Researcher: The target is RecR, a recombination protein from a Bacteroidales bacterium, and the binder is a nanobody.

Target sequence: MRFDNKSGKFLEDAIMQFSSLPGIGKKTALRFALHLLRRPETEVENFANSILSLKKDTKFCTVCNNISDNELCSLCSDKTRDFSKICIVEGIHDIMALESTSQYNGLYHVLGGVISPMEGISPSDLNLANLFTRLDQGNIQEVIFALPATMEGDTTNYFINRKIENKNIEITVLARGVAIGDELQYTDEITLGQSIINRKPFTK

Starting nanobody: QVQLQESGGGLVQAGGSLRLSCAVSGITVRNAMMYWYRQAPGKQRELVAIILGADYTNYADSAKGRFTISRDNTKNTVYLQMDNLKPEDTAVYYCNAAYGTSSYWGQGTQVTVSS

Backbone model:
């Protein structure tokens, strides 16, 4: 029993799984695994079930692709918001960053990435078809680009612009103050808030 | 079917110039998003230049002021003019076309810049 490879296997497997996460090395993974091993079994079950439920039960808004408990996310359901504006973001975490500024009261659209031949990401891999449907169906007056200020983000902006430039929609982009190449989630709250307040017309 | 063929690579002295060509068949370069990438030995492939639509171009910081992307719609060809070349520009250069929902790669052309 004390030399049982199955006992060593379970700890090793846990370390392998934790260390597969970004930024987690084997030393940190070992600390996590040993910590969980010492907790009551019911607490470990709750921890594991929460992770499973995240993957299995998380829904996405059918309109904007934000994380949602229901068919529509809480933002798309919020009648107090300005439904005439859509801010296009790369991911769900960008919504969280922009909301924390309290400087934006419009709606969002989550693309799920940017066009990147290097990463094998084409327009069909992004939430673009439902964006164009959404723009055709609504009374949208402004589209705000909040994608990363990178060549790939710029390419994605121009792709979208080419599809909608004749729809009588004002197209703007976040003002300079977010460093080139930075993700919105790593930009400080004050700087990010100023970028959306001072947004500029997107140049063709 | 879509095919991309790069040419114009070779050996050049530092400070020299090369013009790379990407001949495209199966789609029109006018309607595609066209890219130049490069991959140096032991490095990840990196984006160098973009040309979109009629006149939008953009460049990586390492290429700005030295490289110019252009296209000739009558020859269905995209070019990368590389001036004031440096040893760190040594790489295999790849052309990429994004058209509709698909993306196509060329086979690459070697550029070697000797000091």
């Amino acid at each position: 029993m004390r030399f049982d490879n199955k006992s060593g296997k379970f700890l090793e497997d846990a370390i392998m799984q934790f260390s597969s996460l970004p930024g987690i090395g084997k030393k940190t993974a070992l600390r996590f695994a040993l910590h969980l091993l010492r907790r009551p079994e019911t607490e470990v079950e709750n921890f594991a079930n929460s992770i499973l439920s995240l993957k299995k039960d998380t829904k996405f808004c059918t309109v904007c692709n934000n994380i949602s408990d229901n068919e529509l996310c809480s933002l798309c359901s919020d009648k107090t918001r300005d439904f005439s504006k859509i801010c296009i973001v790369e991911g769900i975490h960008d919504i969280m960053a922009l909301e924390s500024t309290s400087q934006y009261n419009g709606l969002y659209h989550v693309l799920g990435g940017v066009i990147s031949p290097m990463e094998g990401i084409s327009p069909s891999d992004l939430n673009l078809a439902n964006l164009f449907t959404r723009l055709d169906q609504g009374n949208i007056q402004e589209v705000i680009f909040a994608l990363p200020a990178t060549m790939e983000g710029d390419t994605t902006n121009y792709f979208i612009n080419r599809k909608i430039e004749n729809k009588n929609i004002e197209i703007t982009v976040l003002a300079r103050g977010v460093a080139i190449g930075d993700e919105l989630q790593y930009t400080d709250e004050i700087t990010l808030g100023q970028s959306i307040i001072n947004r500029k017309p997107f140049t063709k | 079917q879509v095919q991309l063929q790069e040419s114009g690579g070779g050996l050049v002295q530092a400070g020299g110039s090369l013009r790379l060509s990407c001949a495209v068949s199966g789609i029109t370069v006018r309607n595609a998003m066209m890219y130049w990438y490069r991959q140096a030995p032991g490095k990840q492939r990196e984006l160098v230049a973009i040309i979109l639509g009629a006149d939008y171009t953009n460049y990586a910081d390492s290429a700005k002021g030295r490289f110019t992307i252009s296209r000739d719609n009558t020859k269905n060809t995209v070019y990368l003019q590389m001036d004031n070349l440096k040893p760190e520009d040594t790489a295999v250069y790849y052309c990429n076309a994004a058209y509709g929902t698909s993306s196509y790669w060329g086979q690459g052309t070697q550029v070697t810049v000797s000091s």

Where does the nanobody sit?

Modeller: On a largely helical site. Its framework residues Tyr37, Arg45 and Trp105 cover the target's Pro117–Met118 patch, while CDR2 lies against target Met151, Thr155 and Tyr158. Every structure and effect on binding here comes from a prediction model, not an experiment. Numbering runs sequentially along each chain rather than by an antibody scheme, and every residue we discuss from 115 upward is the target's.

Researcher: The first step mutates binder Arg30 to Ser in CDR1 and Ala98 to Ile in CDR3. Neither original residue has a steady contact. Is this variant a weaker or stronger partner?

Modeller: Stronger, the prediction suggests, so it becomes the working design, on which further mutations are made. Ile98 rests against target Pro117 and Pro123, while Ser30 only grazes Arg162. Hydrogen bonds also appear from CDR2 to target Asp154 and Tyr158. Covering the nonpolar proline rings plausibly helps, but the two mutations' effects can't be separated.

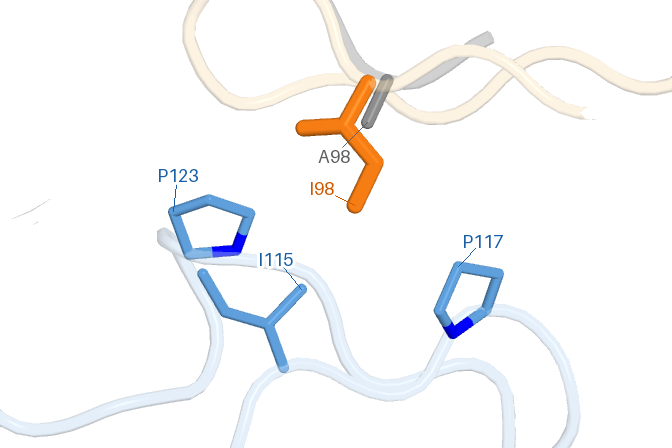
Ala98 to Ile, with the old side chain gray, the new one orange, and target Ile115, Pro117 and Pro123 blue. Here and below, any dashes link polar atoms that lie close in one sampled model; the text goes by what most predictions agree on, which may be fewer bonds.

Researcher: Binder Tyr59, in CDR2, just brushes target Met151. Is binding impaired by Tyr59 to His?

Modeller: No, it's predicted to be preserved. Histidine makes the same glancing contact, probably too marginal to matter. The working design keeps Tyr59.

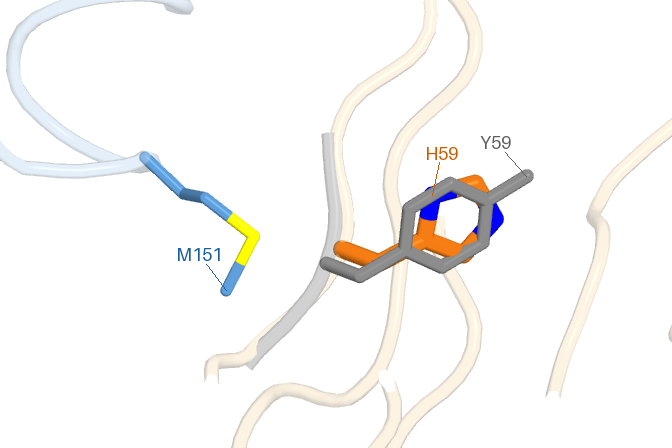
Tyr59 to His, beside target Met151.

Researcher: Leu52 in CDR2 lies against target Thr155 and Tyr158. Would the Leu52 to Phe variant bind less well than the working design?

Modeller: No, it's expected to bind better, and Phe52 is kept. It meets target Tyr158, Phe159 and Arg162, although the recently gained CDR2 hydrogen bonds disappear. A flat ring likely suits those aromatic neighbours and the planar end of arginine.

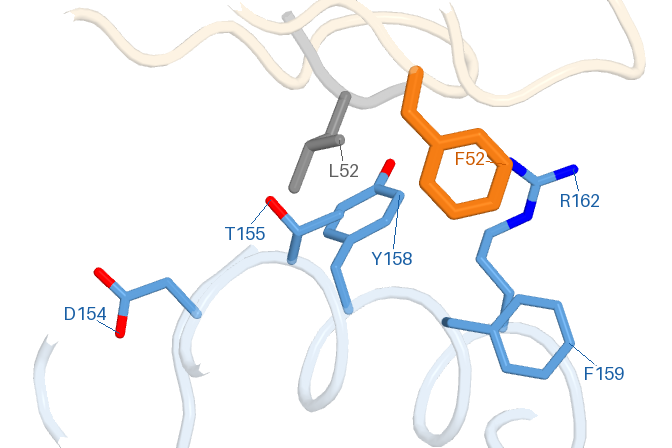
Leu52 to Phe, with target Thr155, Tyr158, Phe159 and Arg162.

Researcher: Tyr35 in CDR1 sits on target Pro117. True or false: Tyr35 to Gln strengthens binding.

Modeller: False; predicted binding gets weaker, so Tyr35 stays. Glutamine hardly reaches Pro117, and a flexible polar chain is probably a poor substitute for an aromatic face against proline.

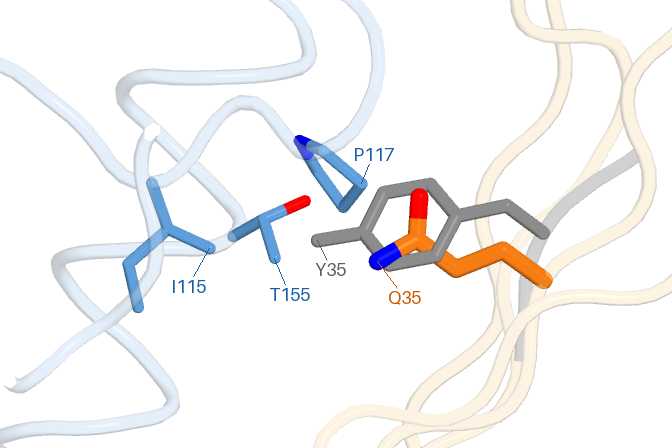
Tyr35 to Gln, with target Ile115, Pro117 and Thr155.

Researcher: Thr101 in CDR3 leans on target Ser124, and its backbone hydrogen-bonds to Ser122 and Ser124. What's the likely effect of Thr101 to Tyr?

Modeller: A loss in modelled binding, so Thr101 remains. Tyrosine keeps those bonds, reaches target Pro123 and adds a backbone-to-backbone bond with Ser124. However, contacts shift elsewhere, and binder Phe52 loses target Phe159. That rearrangement may outweigh the local gains.

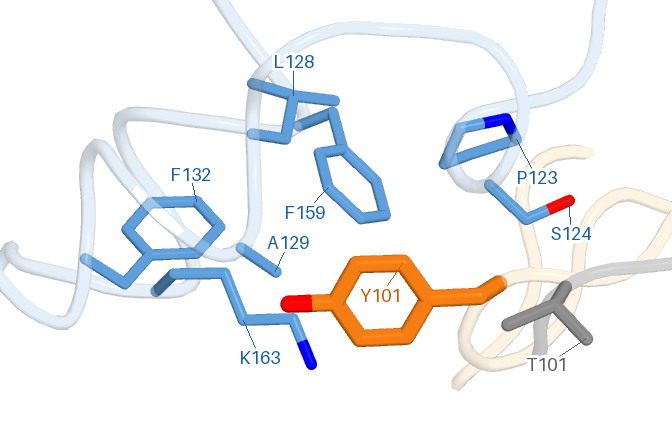
Thr101 to Tyr, with target residues including Pro123, Ser124 and Phe159.

Researcher: Take Phe52 to Ile, Gly53 to Leu and Thr101 to Ser together. Phe52 contacts target Tyr158, Phe159 and Arg162, neighbouring Gly53 skims Arg162, and Thr101 engages the two serines. How would you characterise the effect?

Modeller: Unfavourable: computed binding suffers, and none is adopted. Ile52 retains only Tyr158 and Ser101 only the backbone bond to Ser122, though Leu53 gains Tyr158 and Arg162. Losing the ring may contribute, but no single mutation can be blamed.

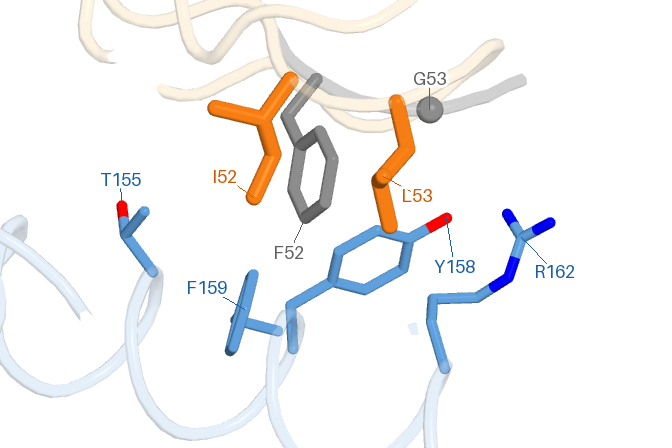
Phe52 to Ile and Gly53 to Leu, with target Thr155, Tyr158, Phe159 and Arg162.

Researcher: Consider Phe52 to Trp alone, at that same contact with target Tyr158, Phe159 and Arg162. A weaker or stronger partner?

Modeller: Weaker, by the prediction, so Phe52 stays. Tryptophan touches the same residues, so the contacts don't explain it. Its larger ring may simply fit less comfortably.

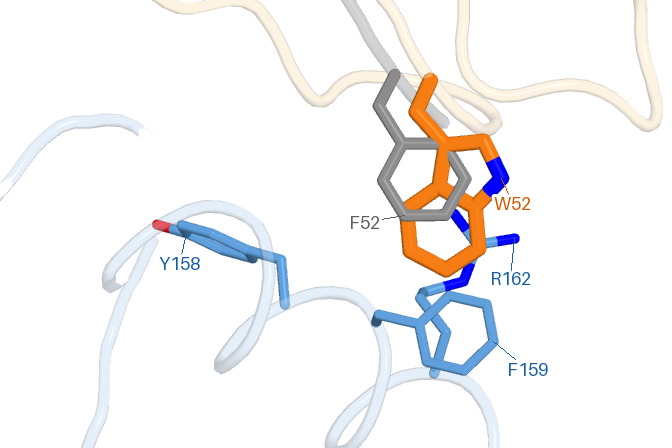
Phe52 to Trp, with target Tyr158, Phe159 and Arg162.

Researcher: Ala54 in CDR2 has only a faint contact with target Arg162. Does Ala54 to Glu impair binding?

Modeller: Not at all; predicted binding is enhanced, and Glu54 joins the working design. It only grazes target Tyr158 and Arg162. Attraction to the positive arginine could help, but no salt bridge is evident.

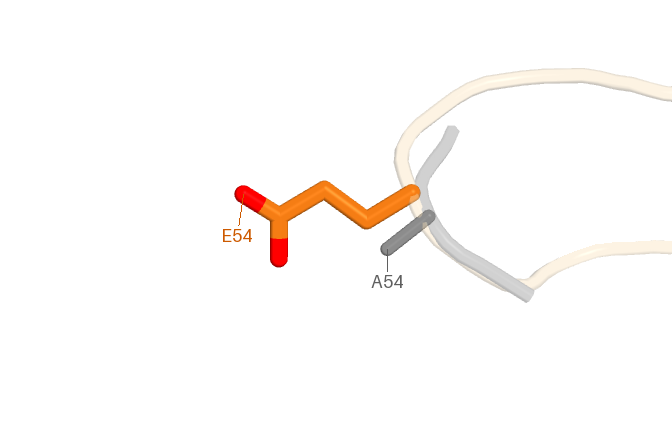
Ala54 to Glu, with no target residue close enough to draw.

Researcher: Now restore two starting residues, Phe52 to Leu and Ile98 to Ala. Phe52 meets target Tyr158, Phe159 and Arg162, and Ile98 covers Pro117 and Pro123. Would this bind less well?

Modeller: Yes, far less well in the prediction, so Phe52 and Ile98 remain. Leu52 falls back to target Thr155 and Tyr158, Ala98 has no lasting contact, and binder Tyr56 loses its hydrogen bonds to Thr155. Loosening two patches at once probably explains the size of the drop.

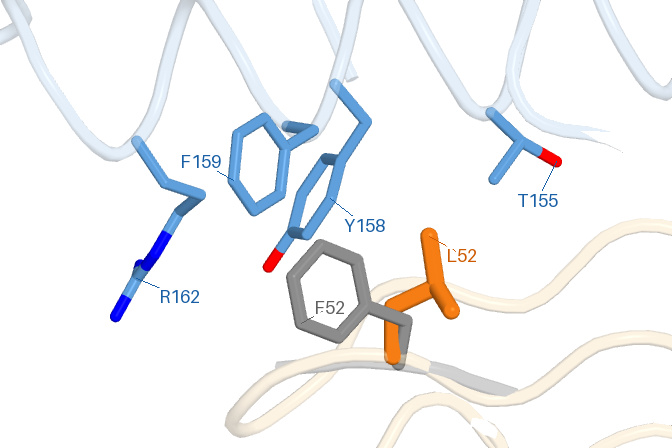
Phe52 to Leu, with target Thr155, Tyr158, Phe159 and Arg162.

Researcher: Tyr99 in CDR3 makes no consistent contact with the target. What's the likely effect of Tyr99 to Asp?

Modeller: A gain in expected binding, and Asp99 is carried forward. It has no consistent contact either, but binder Ile98 now reaches target Ser122, Gly100 forms a backbone-to-backbone hydrogen bond with Ser124, and Trp105 settles against Met118. The benefit may be indirect, through the loop's shape.

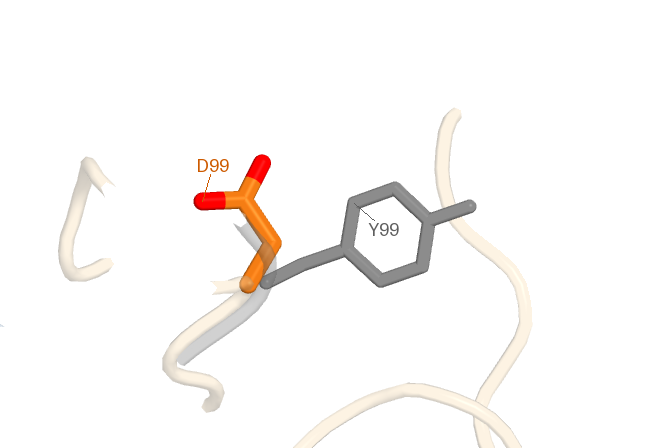
Tyr99 to Asp, with no target residue near enough to show.

Researcher: Ser102 in CDR3 lightly touches target Ser122. Characterise the effect of Ser102 to Leu.

Modeller: Neutral: modelled binding is about the same, and Ser102 stays. Leucine touches Ser122 just as lightly, apparently finding little surface to bury.

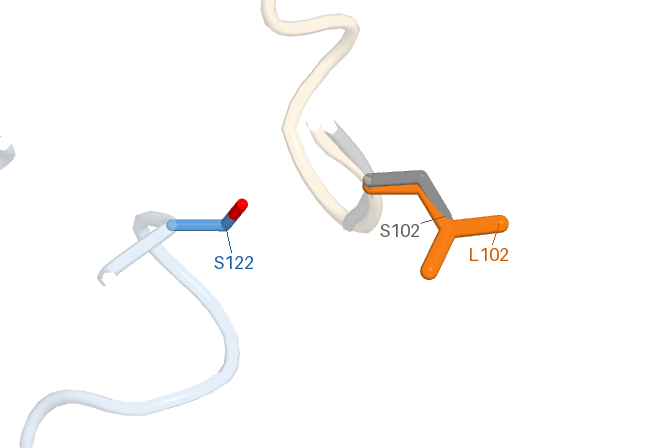
Ser102 to Leu, beside target Ser122.

Researcher: This step combines Met33 to Ile and Tyr35 to Trp in CDR1 with Ile98 to Met. Met33 contacts target Ile115, Pro123 and Phe159; Tyr35 contacts Pro117; and Ile98 contacts Pro117, Ser122 and Pro123. True or false: the combination strengthens binding.

Modeller: True, predicted binding improves, and all three are kept. Ile33 lies against target Ile115 and Thr155, Trp35 spans those and Pro117, and Met98 adds Ile115 to its predecessor's contacts. They plausibly form a snugger hydrophobic cluster around Ile115, though the credit belongs to the group.

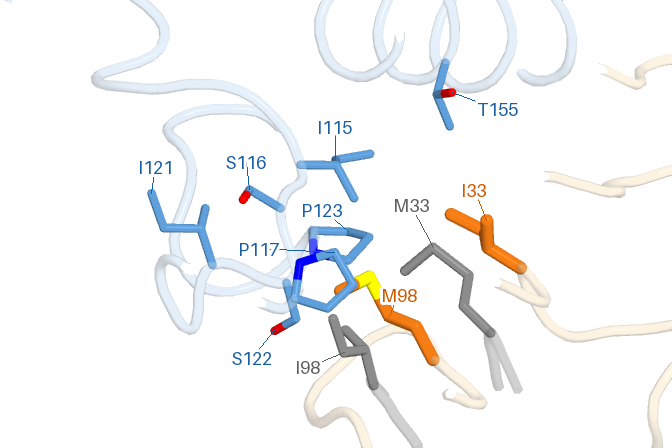
Ile98 to Met and Met33 to Ile, with target residues including Ile115, Pro117, Pro123 and Thr155.

Researcher: In CDR2, Gly53 skims target Tyr158 and Arg162, while Tyr56 rests on Asp154, Thr155 and Tyr158 and hydrogen-bonds to Thr155. Do Gly53 to Arg and Tyr56 to Arg together make a weaker or stronger partner?

Modeller: Weaker, as modelled, so neither is kept. Arg53 finds no steady partner, and Arg56 touches target Tyr158 and Lys204 but leaves Asp154 and Thr155. Binder Ile33 also loses its packing. Removing the ring could hurt, as could adding positive charge near target Arg162 and Lys204.

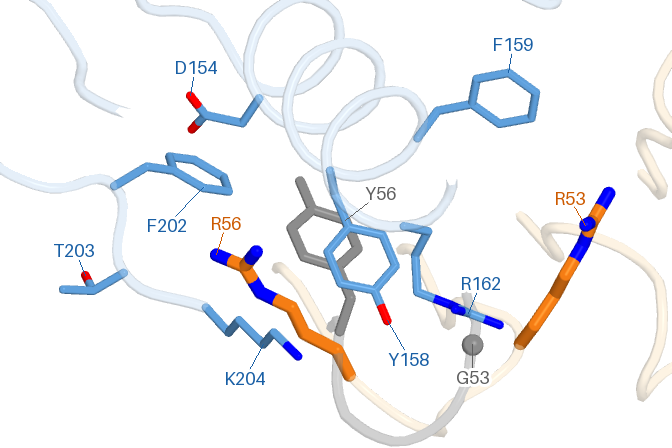
Tyr56 to Arg and Gly53 to Arg, with target residues including Asp154, Tyr158, Arg162 and Lys204.

Researcher: Asp55 in CDR2 hydrogen-bonds to target Tyr158. Is binding impaired by Asp55 to Thr?

Modeller: No, computed binding is preserved, and the working design retains Asp55. Threonine loses the bond and merely brushes target Tyr158 and Lys204, suggesting that bond adds little.

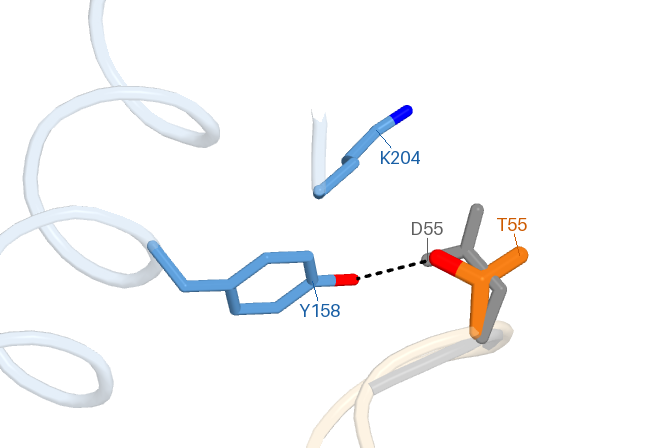
Asp55 to Thr, with target Tyr158 and Lys204.

Researcher: Binder Tyr56 hydrogen-bonds to both the side chain and backbone of target Thr155. Would the Tyr56 to Phe variant bind less well?

Modeller: No, about as well in the prediction, and Tyr56 stays. Phenylalanine gives up those bonds but still lies across target Asp154, Thr155 and Tyr158. The ring seems to matter more than the hydroxyl, perhaps because bonds to the target only replace bonds to water.

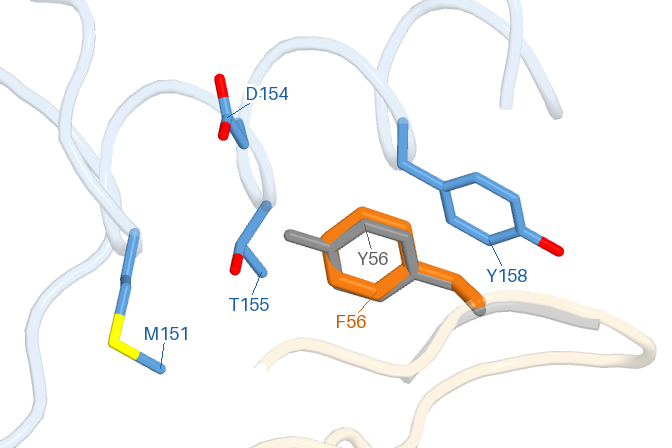
Tyr56 to Phe, with target Met151, Asp154, Thr155 and Tyr158.

Researcher: Gly100 in CDR3 hydrogen-bonds to target Ser124 through its backbone. True or false: Gly100 to Trp strengthens binding.

Modeller: False; predicted binding is essentially unchanged, so Gly100 remains. Tryptophan keeps the bonds and spreads over target Pro123, Ser124, Leu128, Ala129, Phe132 and Phe159, while binder Thr101 loses its packing against Ser124. The contacts don't explain why so much added surface brings no gain.

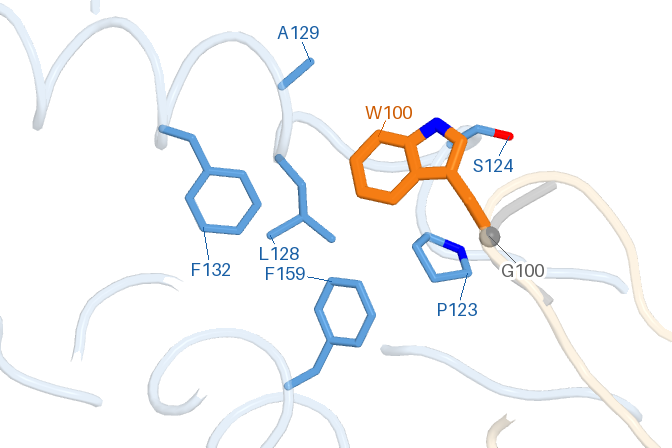
Gly100 to Trp, with target Pro123, Ser124, Leu128, Ala129, Phe132 and Phe159.

Researcher: Which design is best overall?

Modeller: The one carrying Arg30 to Ser, Met33 to Ile, Tyr35 to Trp, Leu52 to Phe, Ala54 to Glu, Ala98 to Met and Tyr99 to Asp. It is predicted to bind far better than the start, with a confidently modelled interface.

Its sequence: QVQLQESGGGLVQAGGSLRLSCAVSGITVSNAIMWWYRQAPGKQRELVAIIFGEDYTNYADSAKGRFTISRDNTKNTVYLQMDNLKPEDTAVYYCNAMDGTSSYWGQGTQVTVSS

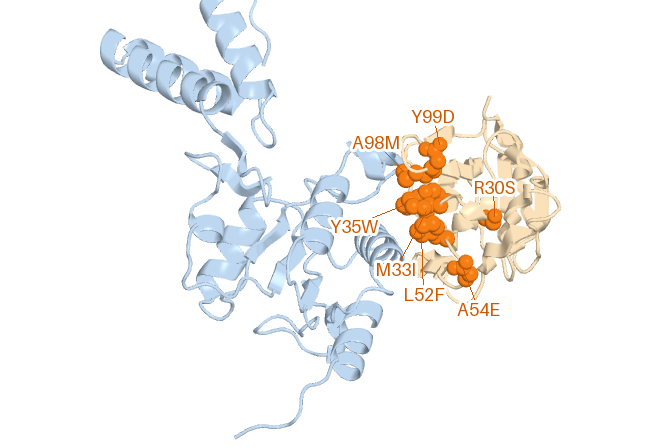
The whole final complex, with the target pale blue, the binder pale orange and side chains that differ from the start as orange spheres.

Researcher: What does this target want from a binder?

Modeller: The predictions favour hydrophobic cover over target Ile115, Pro117 and Pro123, supplied jointly by binder Ile33, Trp35 and Met98. Around that, binder Tyr37, Arg45 and Trp105 hold target Met118, and Leu47, Ile50 and Asn58 hold Met151. Along the target helix bearing Tyr158, they favour rings: phenylalanine at binder position 52, and tyrosine or phenylalanine at 56. They also favour acidic residues at 54 and 99, despite little direct contact, with the CDR3 backbone bonded to target Ser124.

They argue against glutamine at binder position 35, leucine or tryptophan at 52, tyrosine at 101, and paired arginines at 53 and 56. Extra bulk at 100 or 102 brings no predicted benefit, so fit at the two main patches seems to matter more than simply adding contacts.